The target is a bacterial DUF1902 domain-containing protein, possibly just one domain of it: MKKTINFTISKDNIYYFAVCTDFPIVTQAKTLDELAYNIKEATELHFDGENLTELGLSSNPRIRVSLLIQ

The starting binder is a nanobody (VHH): EVQLVESGGGLVKPGGSLRLSCAASGFTFSDYLMAWFRQAPGKEREFVSAISDDGSTHYVDSVKGRFTISRDNAKNSLYLQMNSLRAEDTAVYYCAARRRSSGSRGGRSYWGQGTLVTVSS

Predicted starting complex, target first:
């Protein structure tokens, strides 16, 4: 049972792309503040009306975001 | 009504190439993040590649250098050129569209029906 939903962030050109490693979710934004909003929105919409336990999630999963900096 | 229709899947030998297409209608194509996902038998749907409205691209590491995503906004079409195909690329490939957020609740994703790619000797 997963307690955390994981995203990895990369910047390509002017966009930050956030790709979920656990579910088929992708989103983007030009700023990290907008990206954080979009990640939350996309996750909420993905699971809207779903039974989280049937998807392998705990009842109140957290979102973990990883950003690779060079 | 939003429609995404994939085509171009088929059977190909390892090392071969295929070009997938996705015809989009029912929305302003140029406002959307477009993406490809795939689902191999017995596995969960996974991200392959995305392309923003300005042409910026992102790829999963396993396809970098082999796959090229592109879009033609005049034709409302998304493409995936797949070269150097491997057995592990066998999957149903799905076209997806996600509106850029405007800071409101409304940016849902749309999905096509999928097109099967089989890479086998």

Numbering is sequential along each chain and follows no antibody scheme. Target residues are always labelled as such, and the rest are the binder's.

The site spans strands, loops and a helical surface. At the start, CDR2 lies over target Tyr15 and Phe17, while Leu33 in CDR1 rests on the target strand from Val26 to Gln28. Framework residues Phe37, Arg45, Phe47 and Trp111 together cover target Val19, Pro24 and Val26, and CDR3 reaches target Asn38, Glu41 and Ala42 on the helical side. Every structure and outcome here is computed, with no experiment to confirm it.

## Trial 1: p.Arg105Tyr

Once p.Arg105Tyr is introduced, the predicted interaction stays about the same. Arg105 in CDR3 has no stable contact, and tyrosine only grazes target Glu41, so little seems to be gained or lost. The starting design remains the running best.

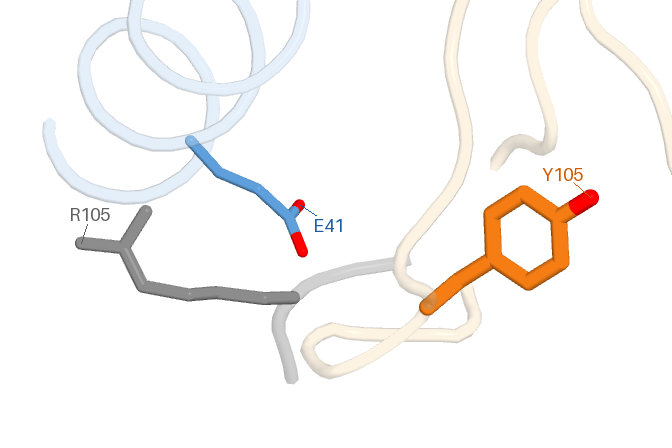
p.Arg105Tyr near target Glu41, with the old binder overlaid on the new pose, the old side chain in gray, the new in orange and the target in blue. Here and below, any dashes link polar atoms that lie close in one sampled model; only those that persist from model to model count as bonds in the text.

## Trial 2: p.Ser109Ile

In silico, p.Ser109Ile should raise affinity for the target. Ser109 in CDR3 has no lasting contact, whereas isoleucine brushes target Pro24, Ile25 and Val26. A nonpolar side chain plausibly suits this greasy patch, though the contact is light. CDR2 also adjusts: Asp53 settles against target Tyr15, and Ser56 hydrogen bonds to the backbone of target Asp12 as His58 loses its bond to that residue. Ile109 is carried forward.

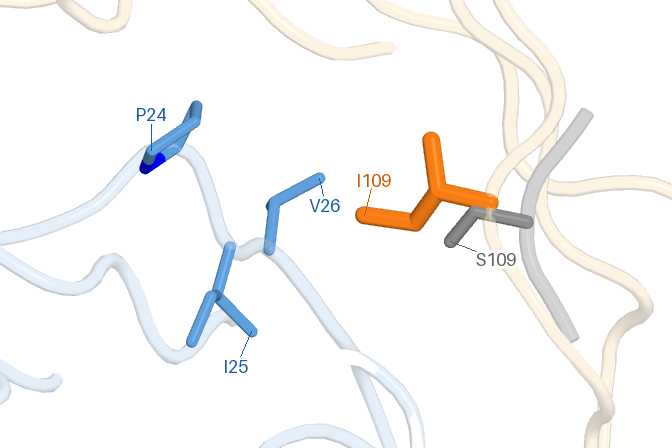
p.Ser109Ile beside target Pro24, Ile25 and Val26.

## Trial 3: p.Arg105Ser

The mutation p.Arg105Ser is likely a wash. Serine skims target Glu41 just as arginine does, and a new contact between Arg108 and target Leu45 brings no evident benefit. Arg105 stays.

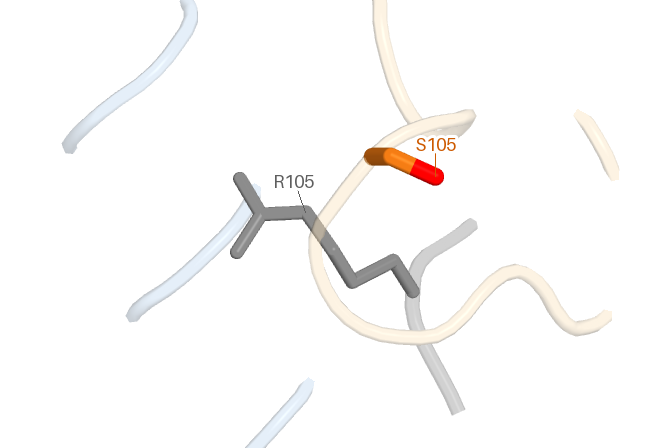
p.Arg105Ser, with the old binder overlaid on the new pose and no target residue close enough to draw.

## Trial 4: p.Ala50Trp + p.Ser104Asn

The binder with p.Ala50Trp + p.Ser104Asn is predicted to bind far less avidly than the running best. Beforehand, Ala50 in CDR2 sits against target Phe17, and Ser104 in CDR3 grazes target Tyr37 and Glu41. The mutant cannot be placed reliably, so there are no new contacts to read. Tryptophan may be too large for alanine's space, but the two mutations are not separated.

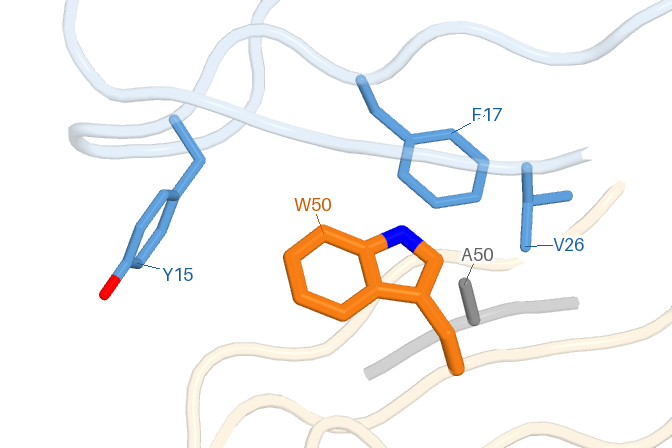
p.Ala50Trp with target Tyr15, Phe17 and Val26.

## Trial 5: p.Leu33Pro + p.Ser104Phe

Once p.Leu33Pro + p.Ser104Phe is introduced, the modelled interaction weakens sharply, and no trustworthy pose emerges. Leu33 normally bridges target Phe17 and the target's Val26 to Gln28 strand. Proline would shorten that reach and constrain the CDR1 backbone, although Phe104 could share the blame.

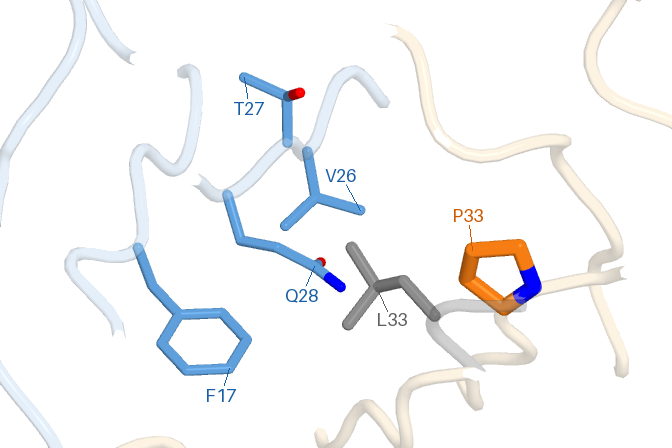
p.Leu33Pro with target Phe17, Val26, Thr27 and Gln28.

## Trial 6: p.Ser52Gly

In silico, p.Ser52Gly should lower affinity. Ser52 in CDR2 rests on target Tyr15, while glycine gives that up and only faintly meets target Phe17 and Gln28. Removing the side chain probably costs packing and may loosen the loop.

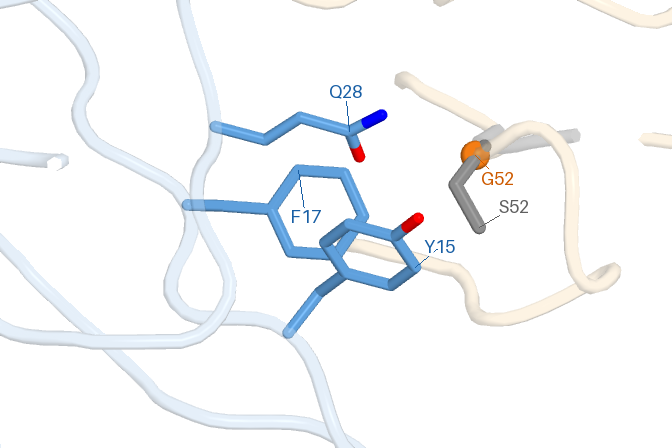
p.Ser52Gly among target Tyr15, Phe17 and Gln28.

## Trial 7: p.Arg98Ala

The mutation p.Arg98Ala is likely neutral. Arg98 in CDR3 hydrogen bonds to target Thr27, lies against target Thr27 and Ala42, and forms a salt bridge with target Glu41. Alanine trades all this for a glancing contact with target Val26. The contacts don't explain the tie, though exposed polar pairs often add little because water competes for them. Arg98 stays.

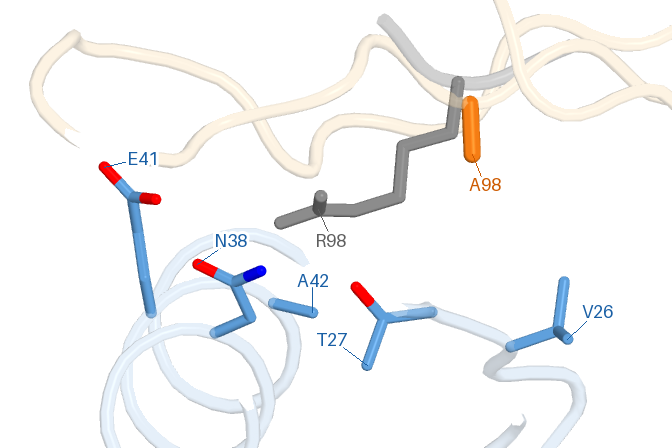
p.Arg98Ala with target Val26, Thr27, Glu41 and Ala42.

## Trial 8: p.Arg98Gly

The binder with p.Arg98Gly is expected to bind less avidly than the running best. Glycine holds no steady contact, and Ser56 and Thr57 lose interactions with target Asp12. Since alanine is tolerated, the missing charge is an unlikely cause. Extra flexibility at the base of CDR3 fits both results better.

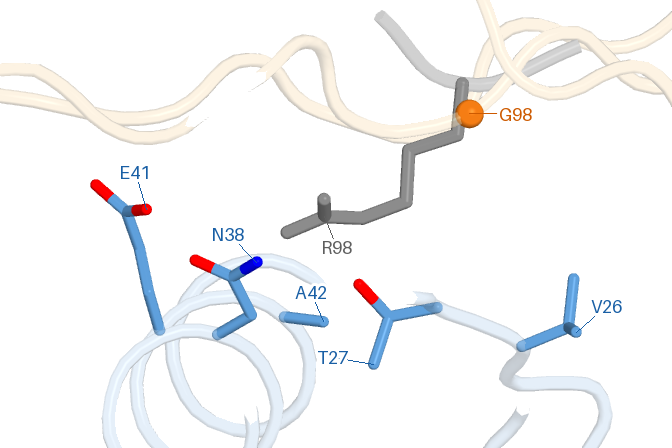
p.Arg98Gly with target Val26, Thr27, Glu41 and Ala42.

## Trial 9: p.Arg100Trp + p.Ile109Phe

Once p.Arg100Trp + p.Ile109Phe is introduced, the predicted interaction weakens. Locally, both CDR3 aromatics look good: Trp100 keeps arginine's contact with target Tyr15 and adds target Gln28, and Phe109 presses on target Ile25 and Val26. However, Leu33, Asp53 and Ser56 lose contacts with target Phe17, Tyr15 and Asp12, respectively. The added bulk may unseat the neighbouring loops.

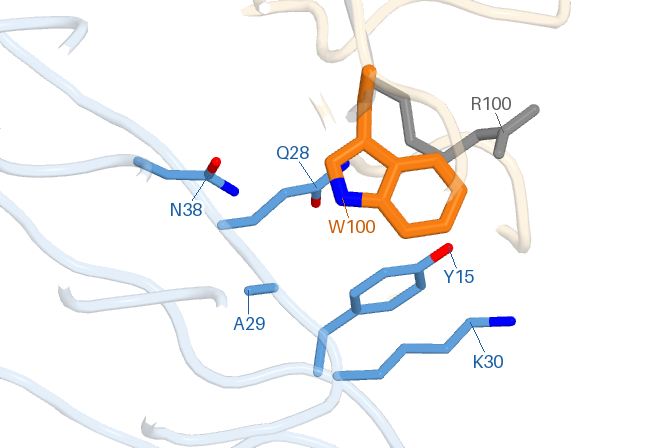
p.Arg100Trp with nearby target residues, including Tyr15 and Gln28.

## Trial 10: p.Gly103Trp + p.Ser104Gly

In silico, p.Gly103Trp + p.Ser104Gly should raise affinity. Gly103 in CDR3 has no stable contact, but tryptophan lies across target Asp33, Glu34 and Tyr37, and its backbone hydrogen bonds to target Glu34. Gly104 replaces serine's faint contacts with a backbone bond to target Asn38.

Ser101 also closes on target Asn38, and Ser52 on target Phe17. Arg98 exchanges its salt bridge and its bond to target Thr27 for a bond to the backbone of target Val26. Plausibly the broad indole covers the helical surface while glycine lets the loop turn closely against it. Both are carried forward and share the credit.

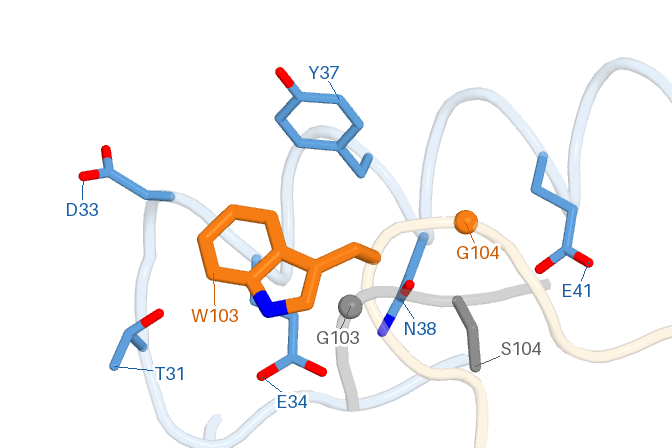
p.Gly103Trp + p.Ser104Gly with target Asp33, Glu34, Tyr37 and Asn38.

## Trial 11: p.Trp103Ser + p.Gly106Arg

The pair p.Trp103Ser + p.Gly106Arg is likely a setback. Ser103 keeps none of tryptophan's contacts, and Arg106 reaches target Leu45 but lacks glycine's backbone bond to target Glu41. Some CDR2 packing goes too. Either mutation could be loosening CDR3 from the helical surface.

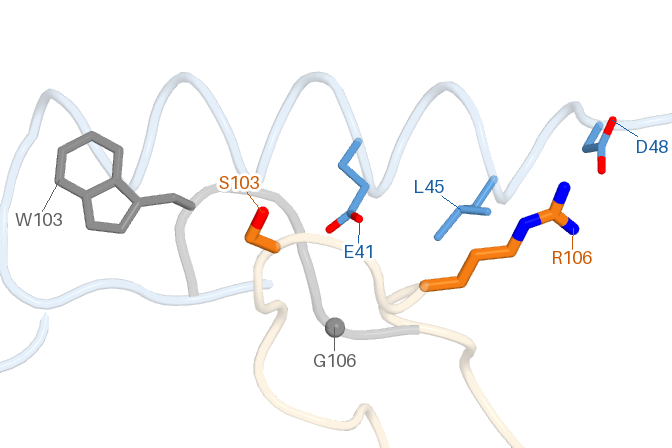
p.Trp103Ser + p.Gly106Arg with target Glu41, Leu45 and Asp48, the old binder overlaid on the new pose.

## Trial 12: p.His58Tyr + p.Gly104Ser

The binder with p.His58Tyr + p.Gly104Ser is predicted to bind less avidly than the running best. In CDR2, Tyr58 covers target Ser10, Phe17 and Val19 but drops histidine's hydrogen bond to target Ser10. Ser104 loses the backbone bond to target Asn38, and Trp103 loses its own to target Glu34. That suggests glycine supports the loop's shape, although tyrosine's share is unknown.

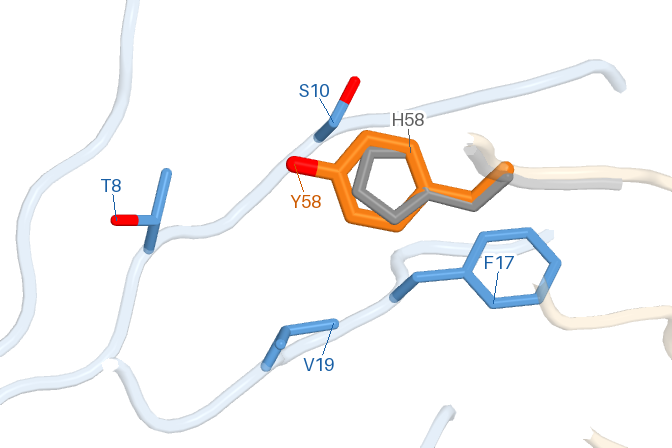
p.His58Tyr with target Thr8, Ser10, Phe17 and Val19.

## Trial 13: p.Arg105Tyr

Once p.Arg105Tyr is introduced into the current running best, the computed interaction weakens greatly. Arginine only skims target Glu41, whereas the Tyr105 backbone bonds to target Thr27, over on the strand. Leu33 and Ser52 come off target Phe17, and Asp53 stops packing against target Tyr15. This mutation is neutral in trial 1, so the remodelled CDR3 apparently responds differently, perhaps by rearranging. Tolerance depends on the surrounding sequence.

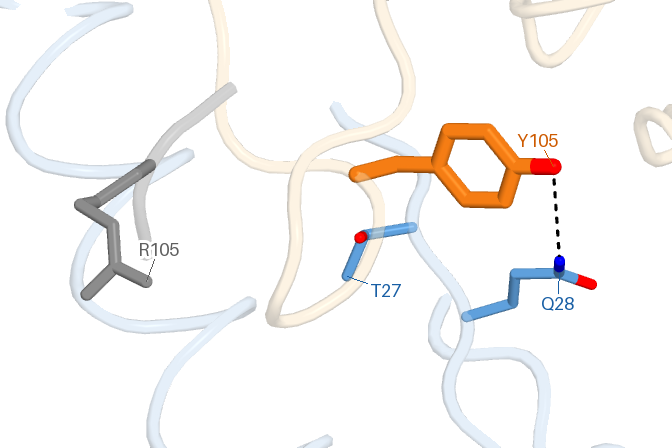
p.Arg105Tyr with target Thr27 and Gln28, the old binder overlaid on the new pose.

## Trial 14: p.Gly104Arg

In silico, p.Gly104Arg should lower affinity. Arginine finds no steady partner, and the backbone bonds from position 104 to target Asn38 and from Trp103 to target Glu34 both disappear. This single mutation isolates position 104 and echoes the losses seen with serine, suggesting that the turn accommodates a side chain poorly.

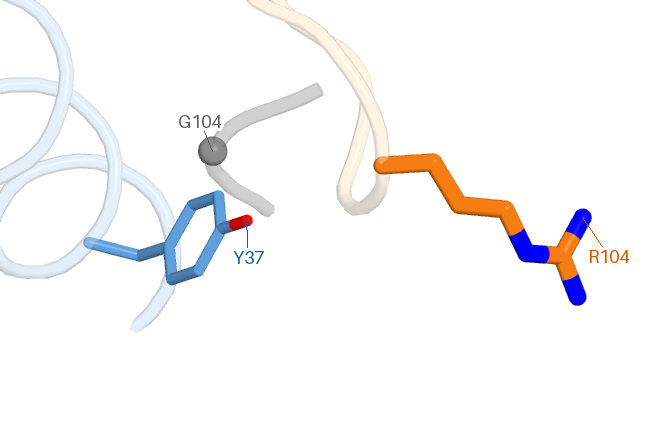
p.Gly104Arg near target Tyr37, the old binder overlaid on the new pose.

## Trial 15: p.His58Ala

The mutation p.His58Ala is likely an improvement. Alanine gives up the hydrogen bond to target Ser10 but still meets target Phe17, and neighbouring Thr57 gains a bond to target Asp12. A small side chain may let CDR2 settle more comfortably than a histidine or tyrosine ring does. Ala58 is carried forward.

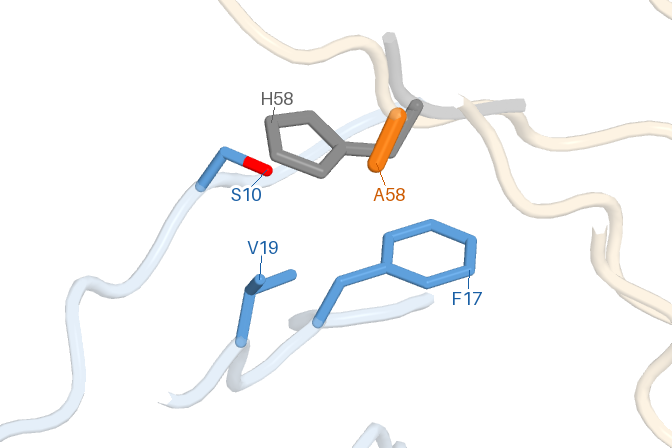
p.His58Ala with target Ser10, Phe17 and Val19.

## Trial 16: p.Leu33Tyr + p.Gly104Arg

The binder with p.Leu33Tyr + p.Gly104Arg is expected to bind far less avidly than the running best. Tyr33 bonds to the backbone of target Val26 and Thr27 but abandons target Phe17. Arg104 merely brushes target Glu41, and CDR3 loses backbone bonds to target Glu34 and Asn38. Arg104 alone costs less in trial 14, so tyrosine may add to the damage, though the background differs at position 58.

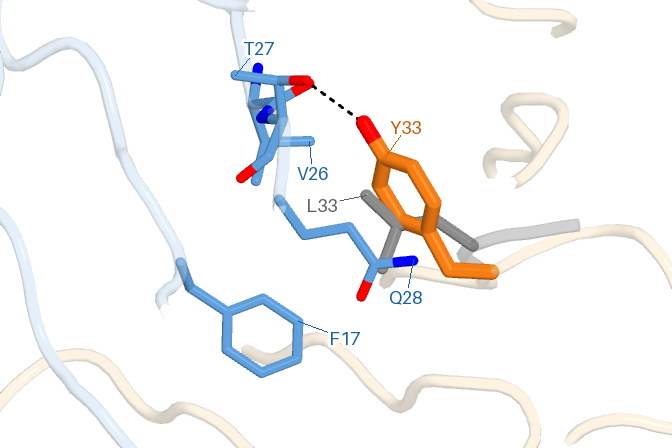
p.Leu33Tyr with target Phe17, Val26, Thr27 and Gln28.

## Trial 17: p.Ser52Ile + p.Ser101Arg

Once p.Ser52Ile + p.Ser101Arg is introduced, the predicted interaction weakens. Ile52 retains serine's contacts with target Tyr15 and Phe17, but Asp53 comes off target Tyr15 and Asp54 off target Ile14. In CDR3, Ser101 hydrogen bonds to target Asn38 and Glu41, while arginine hardly reaches the former. New contacts from Arg100 and Ser102 apparently don't compensate. Either position may be too tight for the larger residue.

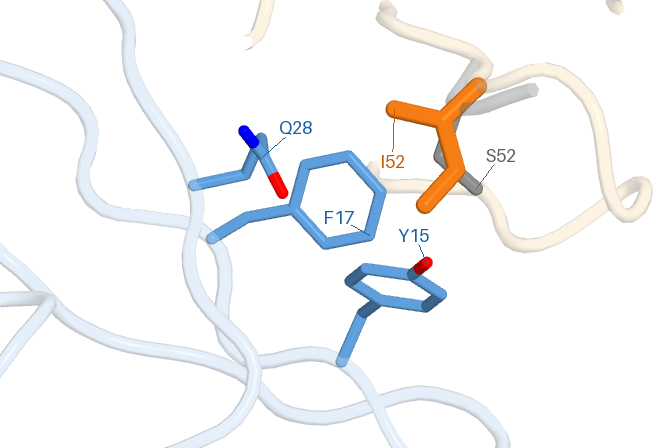
p.Ser52Ile with target Tyr15, Phe17 and Gln28.

## Trial 18: p.Arg98Leu + p.Gly104Ser

In silico, p.Arg98Leu + p.Gly104Ser should lower affinity. Leu98 stays on target Thr27 but loses target Ala42 and the bond to the backbone of target Val26. Ser104 lets go of target Asn38, and Ser101 sheds contacts with target Asn38 and Glu41. Given the earlier tolerance of Ala98, losing Gly104 is the likelier cause, though this pair cannot prove it.

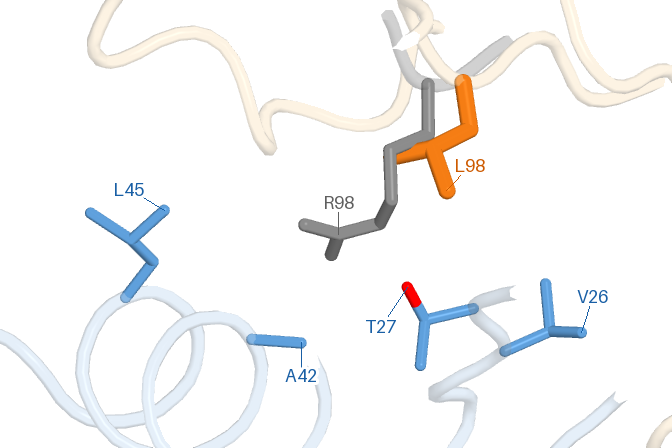
p.Arg98Leu with target Val26, Thr27, Ala42 and Leu45.

## What this target wants

The overall best comes from trial 15. It carries p.His58Ala + p.Gly103Trp + p.Ser104Gly + p.Ser109Ile and is predicted to bind far better than the start, with a confidently modelled interface.

Its sequence: EVQLVESGGGLVKPGGSLRLSCAASGFTFSDYLMAWFRQAPGKEREFVSAISDDGSTAYVDSVKGRFTISRDNAKNSLYLQMNSLRAEDTAVYYCAARRRSSWGRGGRIYWGQGTLVTVSS

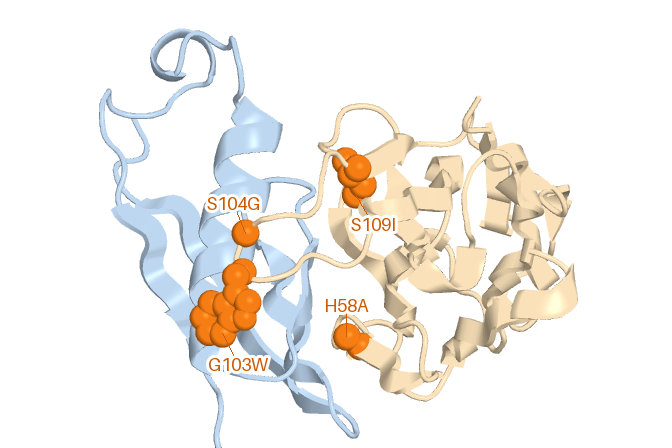
The whole final complex, with the target pale blue, the binder pale orange and the side chains that differ from the start as orange spheres.

On the strand side, the predictions favor compact packing. Aliphatic Leu33 spans target Phe17 and Val26 to Gln28, and small Ala50, Ser52 and Ala58 surround target Phe17. Polar Asp53, Ser56 and Thr57 supply hydrogen bonds to target Tyr15 and Asp12. Nonpolar Ile109 is preferred to serine, despite having no firm contact in the final complex. The framework contacts around target Pro24 and Val26 persist, but no trial tests them.

On the helical side, they favor a large aromatic at 103 paired with glycine at 104. Small residues around that pair, Ser101, Gly106 and Gly107, bring the CDR3 backbone against target Asn38 and Glu41.

They argue against glycine at 52 or 98, replacing Gly104, and tyrosine at 105 in the remodelled loop. Proline or tyrosine at 33 and extra bulk at 50, 52, 58, 100, 101, 106 or 109 also look unfavorable, though that evidence comes mostly from paired mutations. Above all, the predictions favor keeping the packing around target Phe17 and the backbone bonds along CDR3 over adding a local contact at their expense.